The target was a NucA/NucB deoxyribonuclease domain-containing protein from Actinomycetes.

Target sequence: MPVHTIDRARFPDVASNFDNAIANGNSPIVNRLTGRANIRSNRNAAQAGLPRPDSLGTDVNGGLLSWEEYPFASTAQGGAGATTRLINRTQNTTHGRDSLWPFLRDNGVNNGDPYYVR

Starting binder, a nanobody numbered sequentially along its chain: EVQLVESGGGLVQAGGSLGLSCSASGLTGPPLYMGWYRQAPGKQREFVARISLGGSTKYADTVKGRFTISRDNAKNTVYLQMNSLKPEDTAVYYCSSIASNGFQYWGQGTLVTVSS

Co-folded model of the target and the binder:
């Protein structure tokens, strides 16, 4: 089973949300979920009732904010049960673009395939 | 450690009223938002209401006009006054808080049963 390791030096707030999610009972083992509509449905469910990040101001350095989720919206375990944290938007998007998606691609993690997060 | 503790759940007759409260401890400052979600058996958790530090509120359409959210910032406590209760309001009600550090925290839940 492939292992996605969150680089805690680059993505400290993603890592903190993962740690809190595990403490809350979310699983470190997830199954990839593909399809834009499926992922959007998970994101909408996870963020239901949360204020829009734009209404919450900026981080301490003036950076834009966004909602981070664990389990990720791109997993079958994502959605209404996910643990959320308001984090720096660039960190959130960079984790997805530069770490998570290359990991999934390079390890051949297809729709429904399990992987481990640490 | 941050802890959210709900109270006030119970059995109530349809058309009745019930007040919930939730105290937050272990926070380093007042939460940006406090709120309530609920989960009926076999259903996904749904948003009920939220209130900002400044007092701005939002309600789910299904509870507008019947439920009122309020908060006491000095006590880090949120309240939900539920009036005109219906059997459809039967659920476990969860307190939630968005802390100044960005984390969303959850309570353990309190059961509300509305009998017809």
């Amino acid at each position: 089973m492939p292992v996605h390791t969150i680089d805690r030096a680059r993505f400290p707030d993603v890592a903190s949300n993962f740690d809190n999610a595990i403490a809350n009972g979310n699983s470190p083992i997830v199954n990839r979920l593909t399809g834009r509509a499926n992922i959007r449905s998970n994101r909408n469910a996870a963020q239901a009732g949360l204020p829009r990040p734009d209404s919450l101001g900026t981080d301490v350095n003036g950076g834009l904010l966004s909602w981070e989720e664990y389990p990720f919206a791109s997993t079958a375990q994502g959605g209404a049960g996910a643990t959320t944290r308001l984090i720096n938007r660039t960190q959130n998007t960079t984790h997805g673009r530069d770490s998570l998606w290359p990991f999934l691609r390079d390890n051949g993690v297809n729709n429904g395939d399990p992987y481990y997060v640490r | 450690e941050v802890q959210l503790v709900e109270s006030g759940g119970g059995l109530v007759q349809a058309g009745g009223s019930l007040g919930l409260s939730c105290s937050a401890s272990g926070l380093t400052g007042p939460p940006l938002y406090m709120g309530w979600y609920r989960q009926a058996p076999g259903k996904q958790r749904e948003f009920v209401a939220r209130i900002s530090l400044g007092g701005s509120t939002k309600y789910a359409d299904t509870v507008k006009g019947r439920f009122t959210i309020s908060r006491d910032n000095a006590k880090n406590t949120v309240y939900l006054q539920m009036n005109s209760l219906k059997p459809e309001d039967t659920a476990v009600y969860y307190c939630s808080s968005i802390a100044s550090n960005g984390f969303q925290y959850w309570g353990q839940g309190t059961l509300v049963t509305v009998s017809s």

All structures and outcomes here are computed predictions, and none has been tested experimentally.

## Variant 1: G102W

The binder's G102, in CDR3, made a backbone-to-backbone hydrogen bond with target L86. The predicted binding call for G102W was no change, so the starting design remained the parent sequence, the best so far and the basis for the next substitution. The tryptophan lay against target L56 and L86, but the hydrogen bond was gone. New hydrophobic contact may have roughly paid for that loss.

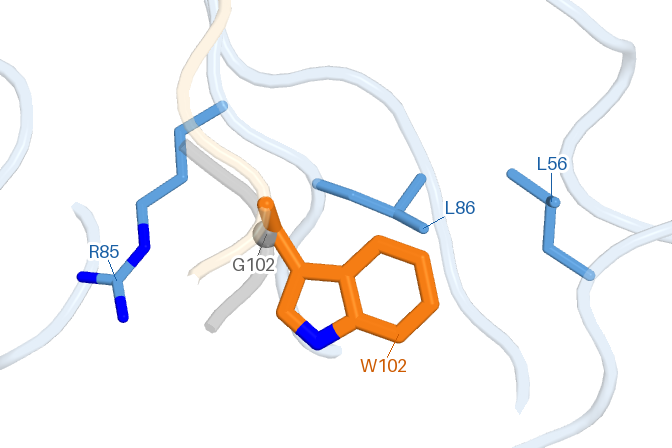
G102W near target L56, R85 and L86, with the old side chain in gray, the new one in orange and target residues in blue. These views use one predicted model apiece and draw its polar contacts as dashes; a bond that most other predictions lack is treated as absent in the text.

## Variant 2: Y33L

In CDR1, the binder's Y33 rested against target P51 and L56. Once Y33L was introduced, the nanobody became a weaker predicted binder, and the substitution was dropped. The variant could not be placed reliably on the target. In this parent sequence, the longer reach of tyrosine may have helped by spanning both nonpolar residues.

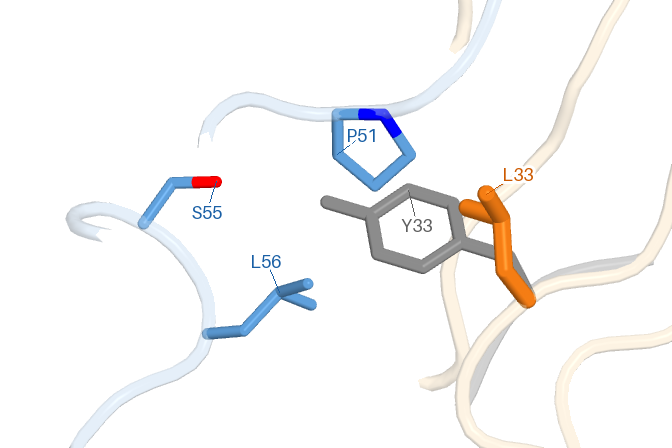
Y33L, laid onto the parent's pose, with target P51, S55 and L56.

## Variant 3: G102T

G102T returned to the glycine whose backbone paired with target L86. The resulting nanobody was predicted to bind more loosely than the parent sequence and was set aside. Its position on the target was uncertain. Threonine branches close to the backbone and may have disturbed the pairing without offering tryptophan's broad surface in exchange.

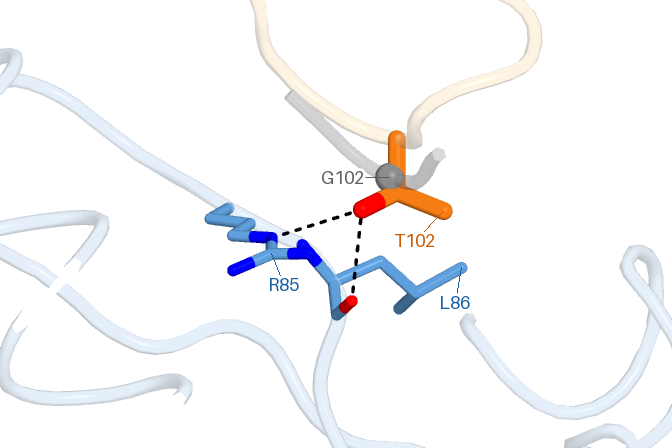
G102T with target R85 and L86.

## Variant 4: R50K

The binder's R50, in CDR2, hydrogen-bonded to the backbone of target G49 and leaned on P51, both in a loop. After R50K, the predicted affinity was lower, and arginine stayed. No dependable binding geometry emerged. Lysine preserves the positive charge, so the reach and flat, hydrogen-donating guanidinium group of arginine probably mattered more than charge alone.

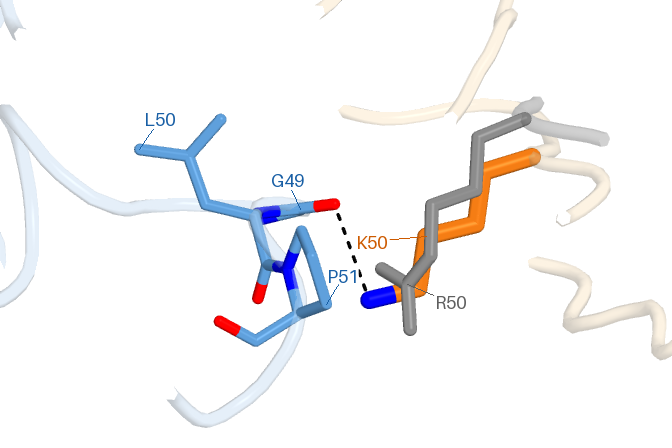
R50K with target G49, L50 and P51.

## Variant 5: R50D

R50D put a short acidic side chain in place of the arginine that met target G49 and P51. This variant was predicted to perform worse than the parent sequence and was discarded. The modelled complex was too uncertain to read contacts from. Aspartate cannot ordinarily donate a hydrogen bond to a backbone carbonyl, and it would probably fall short of the loop anyway.

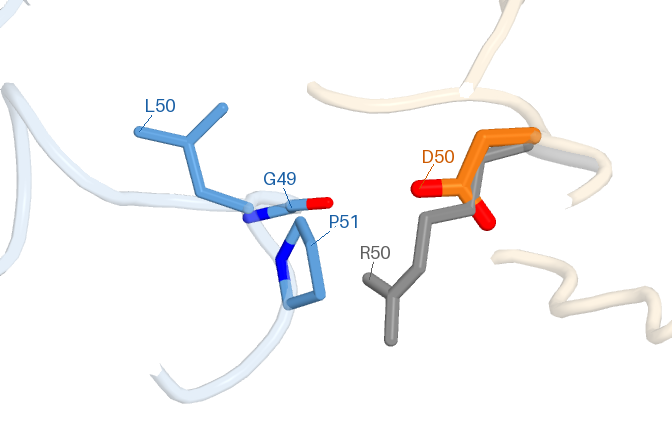
R50D, laid onto the parent's pose, with target G49, L50 and P51.

## Variant 6: F103I

The binder's F103, in CDR3, sat against S16 and N20 of a target helix and R85 of a target strand. The predicted call for F103I was a loss, and phenylalanine was retained. The variant had no trustworthy placement. Isoleucine may have given up the ring's contact area while offering these polar neighbors nothing in return.

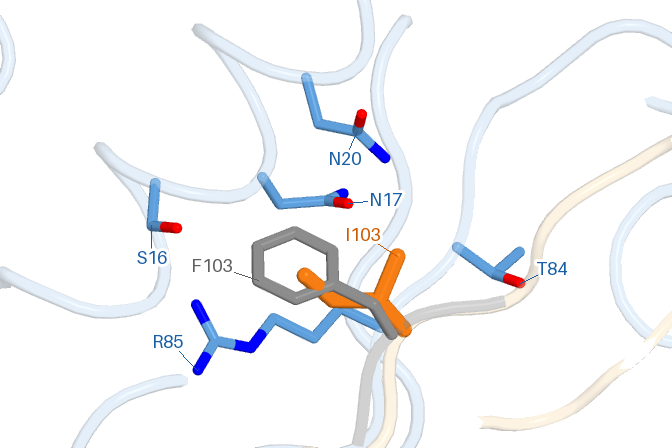
F103I with target S16, N17, N20, T84 and R85.

## Variant 7: F103V

F103V placed a still smaller side chain where the ring had touched target S16, N20 and R85. With this substitution, the nanobody became a weaker predicted binder, and the parent sequence stood. How it would dock was unclear. Valine, like isoleucine, was probably too short to bridge the helix and the strand.

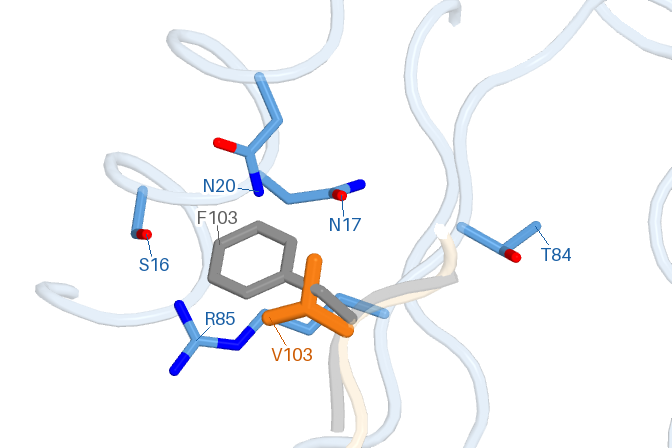
F103V with target S16, N17, N20, T84 and R85.

## Variant 8: Y33E

Y33E exchanged the binder tyrosine lying against target P51 and L56 for a charged residue. The result was a looser predicted binder than the parent sequence, so it went no further. No convincing complex was obtained. A carboxylate beside proline and leucine would likely lose contact with water without gaining a polar partner.

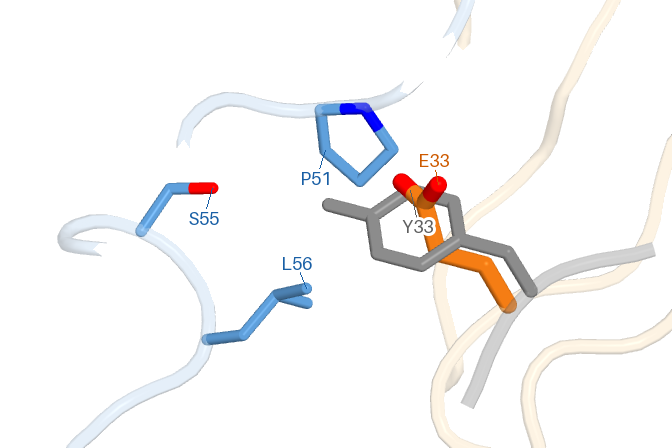
Y33E with target P51, S55 and L56.

## Variant 9: I98V

The binder's I98, in CDR3, nestled against a hydrophobic patch formed by target L50, P51 and W67. After I98V, the predicted affinity was about the same, and the parent sequence kept isoleucine. Valine, one carbon smaller, still touched W67 but no longer reached L50 or P51. This suggested that the W67 contact was the more useful part of the position's contribution.

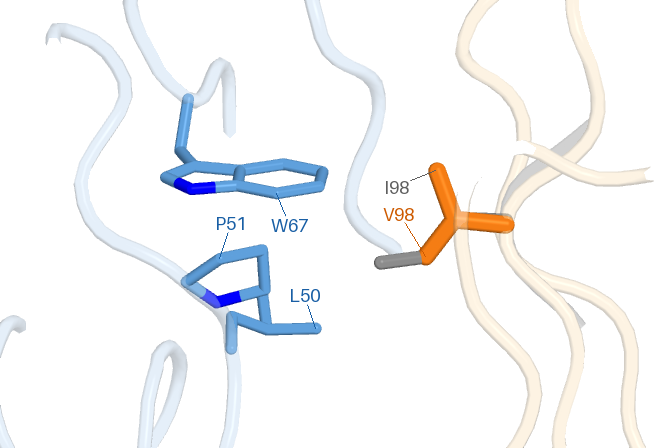
I98V with target L50, P51 and W67.

## Variant 10: R50V

R50V put a small hydrophobic residue where the binder's arginine engaged target G49 and P51. The variant performed worse than the parent sequence in the prediction and was not kept. Its orientation on the target remained unresolved. Valine might suit a proline neighbor chemically, but it lacks both the length and the donor group for the bond to G49.

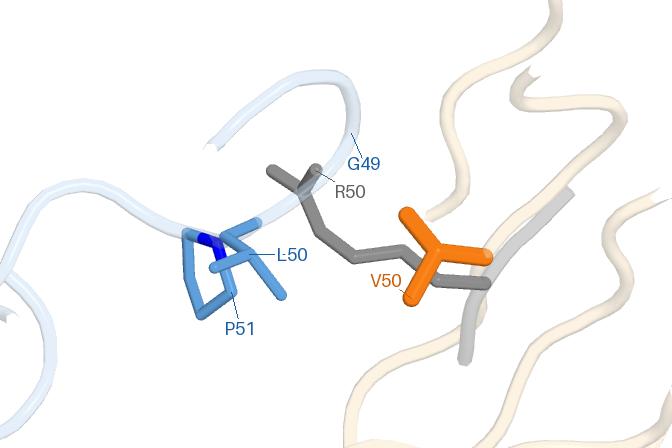
R50V with target G49, L50 and P51.

## Variant 11: F103E

F103E brought a negative charge to the binder position that touched target S16, N20 and R85. The computed binding call was a loss, leaving the parent sequence unchanged. A salt bridge to R85 might have seemed plausible, but there was no reliable structure to support one. Glutamate's side chain only accepts hydrogen bonds, and partly burying its charge may have cost more than it returned.

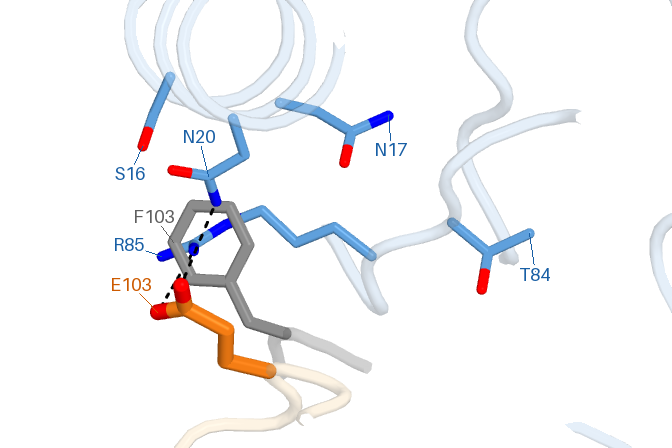
F103E with target S16, N17, N20, T84 and R85.

## Variant 12: R50P

R50P replaced the binder arginine at target G49 and P51 with proline. Once it was introduced, the nanobody became a weaker predicted binder, and arginine again stayed. The variant found no well-defined position on the target. Proline could not supply the hydrogen bond to G49 and may also have distorted the nanobody's own strand.

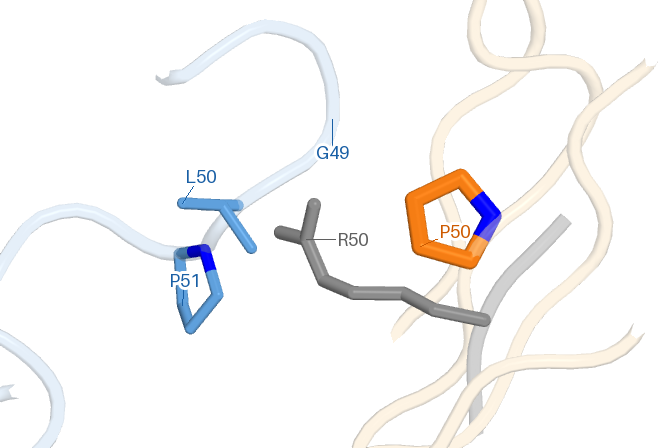
R50P with target G49, L50 and P51.

## Variant 13: N101M

The binder's N101, in CDR3, only grazed target R85 and L86. N101M gave a looser predicted binder than the parent sequence and was dropped. The complex could not be modelled with confidence, and such marginal contacts did not explain the loss. Asparagine may instead have helped shape the turn leading into G102.

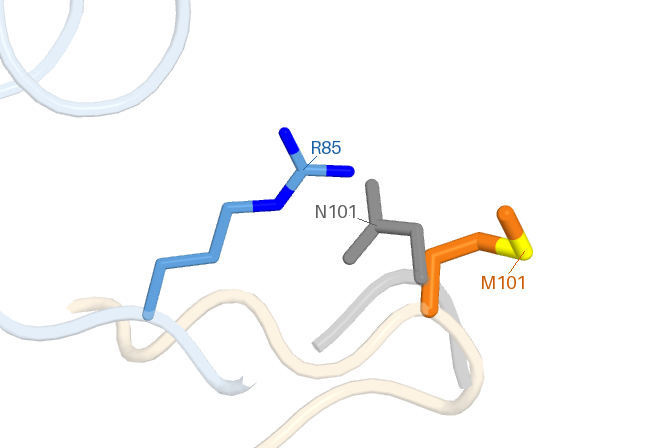
N101M with target R85.

## Variant 14: F103Q

F103Q placed a neutral amide where the binder's ring lay against target S16, N20 and R85. After this substitution, the predicted affinity was much higher, and the variant became the new parent sequence.

Q103 hydrogen-bonded to target N17, N20 and R85 and to the backbone of T84, while staying in close contact with N20 and R85. The neighboring binder residue, Q104, also gained a close contact with T84. Glutamine is nearly the same shape as glutamate, but it is uncharged and can both donate and accept hydrogen bonds. That probably let it satisfy polar groups that phenylalanine had merely covered.

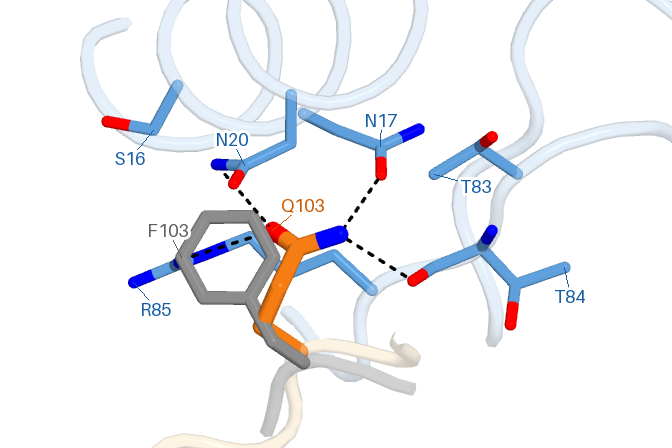
F103Q with target S16, N17, N20, T83, T84 and R85.

## Variant 15: Q103Y

Q103Y put an aromatic ring back in place of the glutamine bonded to target N17, N20, T84 and R85. The variant was predicted to perform far worse than the parent sequence, so Q103 was retained. No credible binding arrangement was found. Tyrosine is polar at its tip, but a hydroxyl at the far end of a rigid ring probably could not reproduce the amide's network.

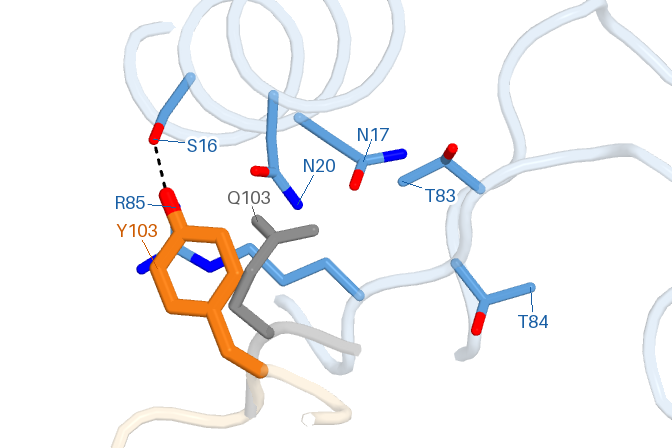
Q103Y with target S16, N17, N20, T83, T84 and R85.

## Variant 16: Y33L

Y33L was now made in the parent sequence carrying Q103, where the binder's Y33 touched target P51 but no longer L56. The predicted binding call was a gain, and this variant became the parent sequence.

L33 kept the contact with P51, while binder I98 lost its own contact with that proline, so the contacts alone did not explain the gain. Perhaps, with Q103 anchoring the complex and L56 no longer engaged, a compact hydrophobic residue fitted better. The same substitution had been unfavorable alongside F103, which shows why a result on one background need not transfer to another.

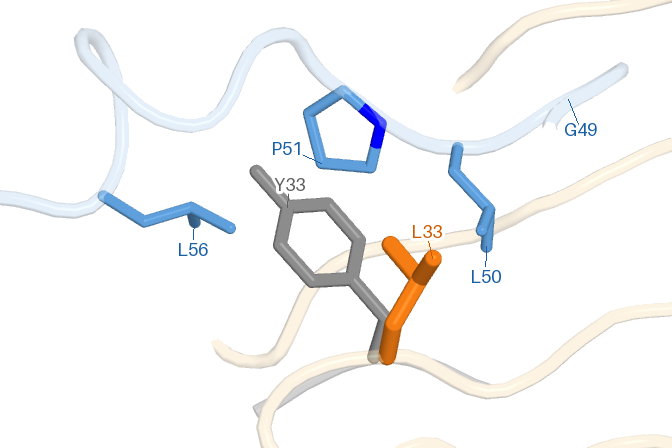
Y33L with target G49, L50, P51 and L56.

## Variant 17: Y105W

The binder's Y105, in CDR3, just brushed N20 on the target helix. Once Y105W was introduced, the nanobody became a much weaker predicted binder, and tyrosine was kept. The variant's placement was unreliable, and the faint original contact did not account for so large a loss. The bulkier indole may have crowded the helix or shifted CDR3 near Q103.

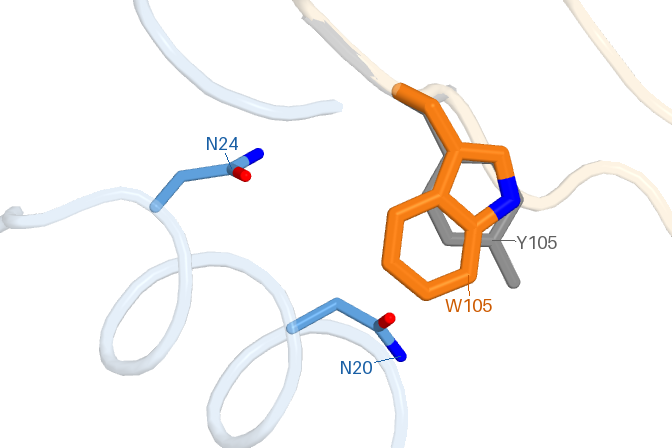
Y105W, laid onto the parent's pose, with target N20 and N24.

## The final design and what the target favors

The best design overall was Y33L/F103Q, which had a confidently modelled interface and was predicted to bind far better than the starting nanobody.

Final sequence: EVQLVESGGGLVQAGGSLGLSCSASGLTGPPLLMGWYRQAPGKQREFVARISLGGSTKYADTVKGRFTISRDNAKNTVYLQMNSLKPEDTAVYYCSSIASNGQQYWGQGTLVTVSS

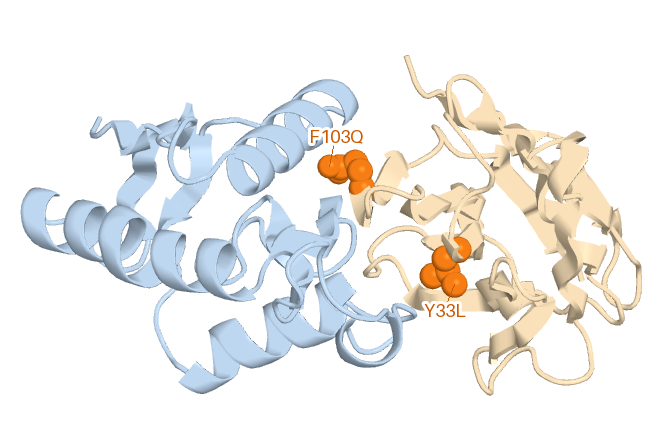
The whole final complex, with the target in pale blue, the binder in pale orange and the side chains that differ from the start as orange spheres.

The predictions favor a binder whose CDR3 pairs with the target's T84–L86 strand, here through the backbones of G102 and Q104, with the Q104 side chain also bonding to T84. Beside that pairing, they favor a neutral amide at position 103. In the final model, Q103 hydrogen-bonded to target N17, R85 and the T84 backbone, and rested against N20. Aromatic, branched aliphatic and acidic residues all fared worse there.

At the target's A48–P51 loop, the predictions favor arginine at binder position 50, reaching the G49 backbone, and even lysine was no replacement. Hydrophobic side chains suit the adjacent surface: leucine at 33 against P51, provided Q103 is present, and isoleucine at 98 against L50 and W67, where valine did about as well in the starting design. The binder's framework completed the interface, with Y37 and F47 at target A48 and G49, and Q44, R45 and W106 at A80–A82, although none of these was varied.

The predictions argue against replacing R50 and against glutamate at 33, threonine at 102, methionine at 101 or tryptophan at 105. The last two show that a residue with little target contact is not necessarily free to change.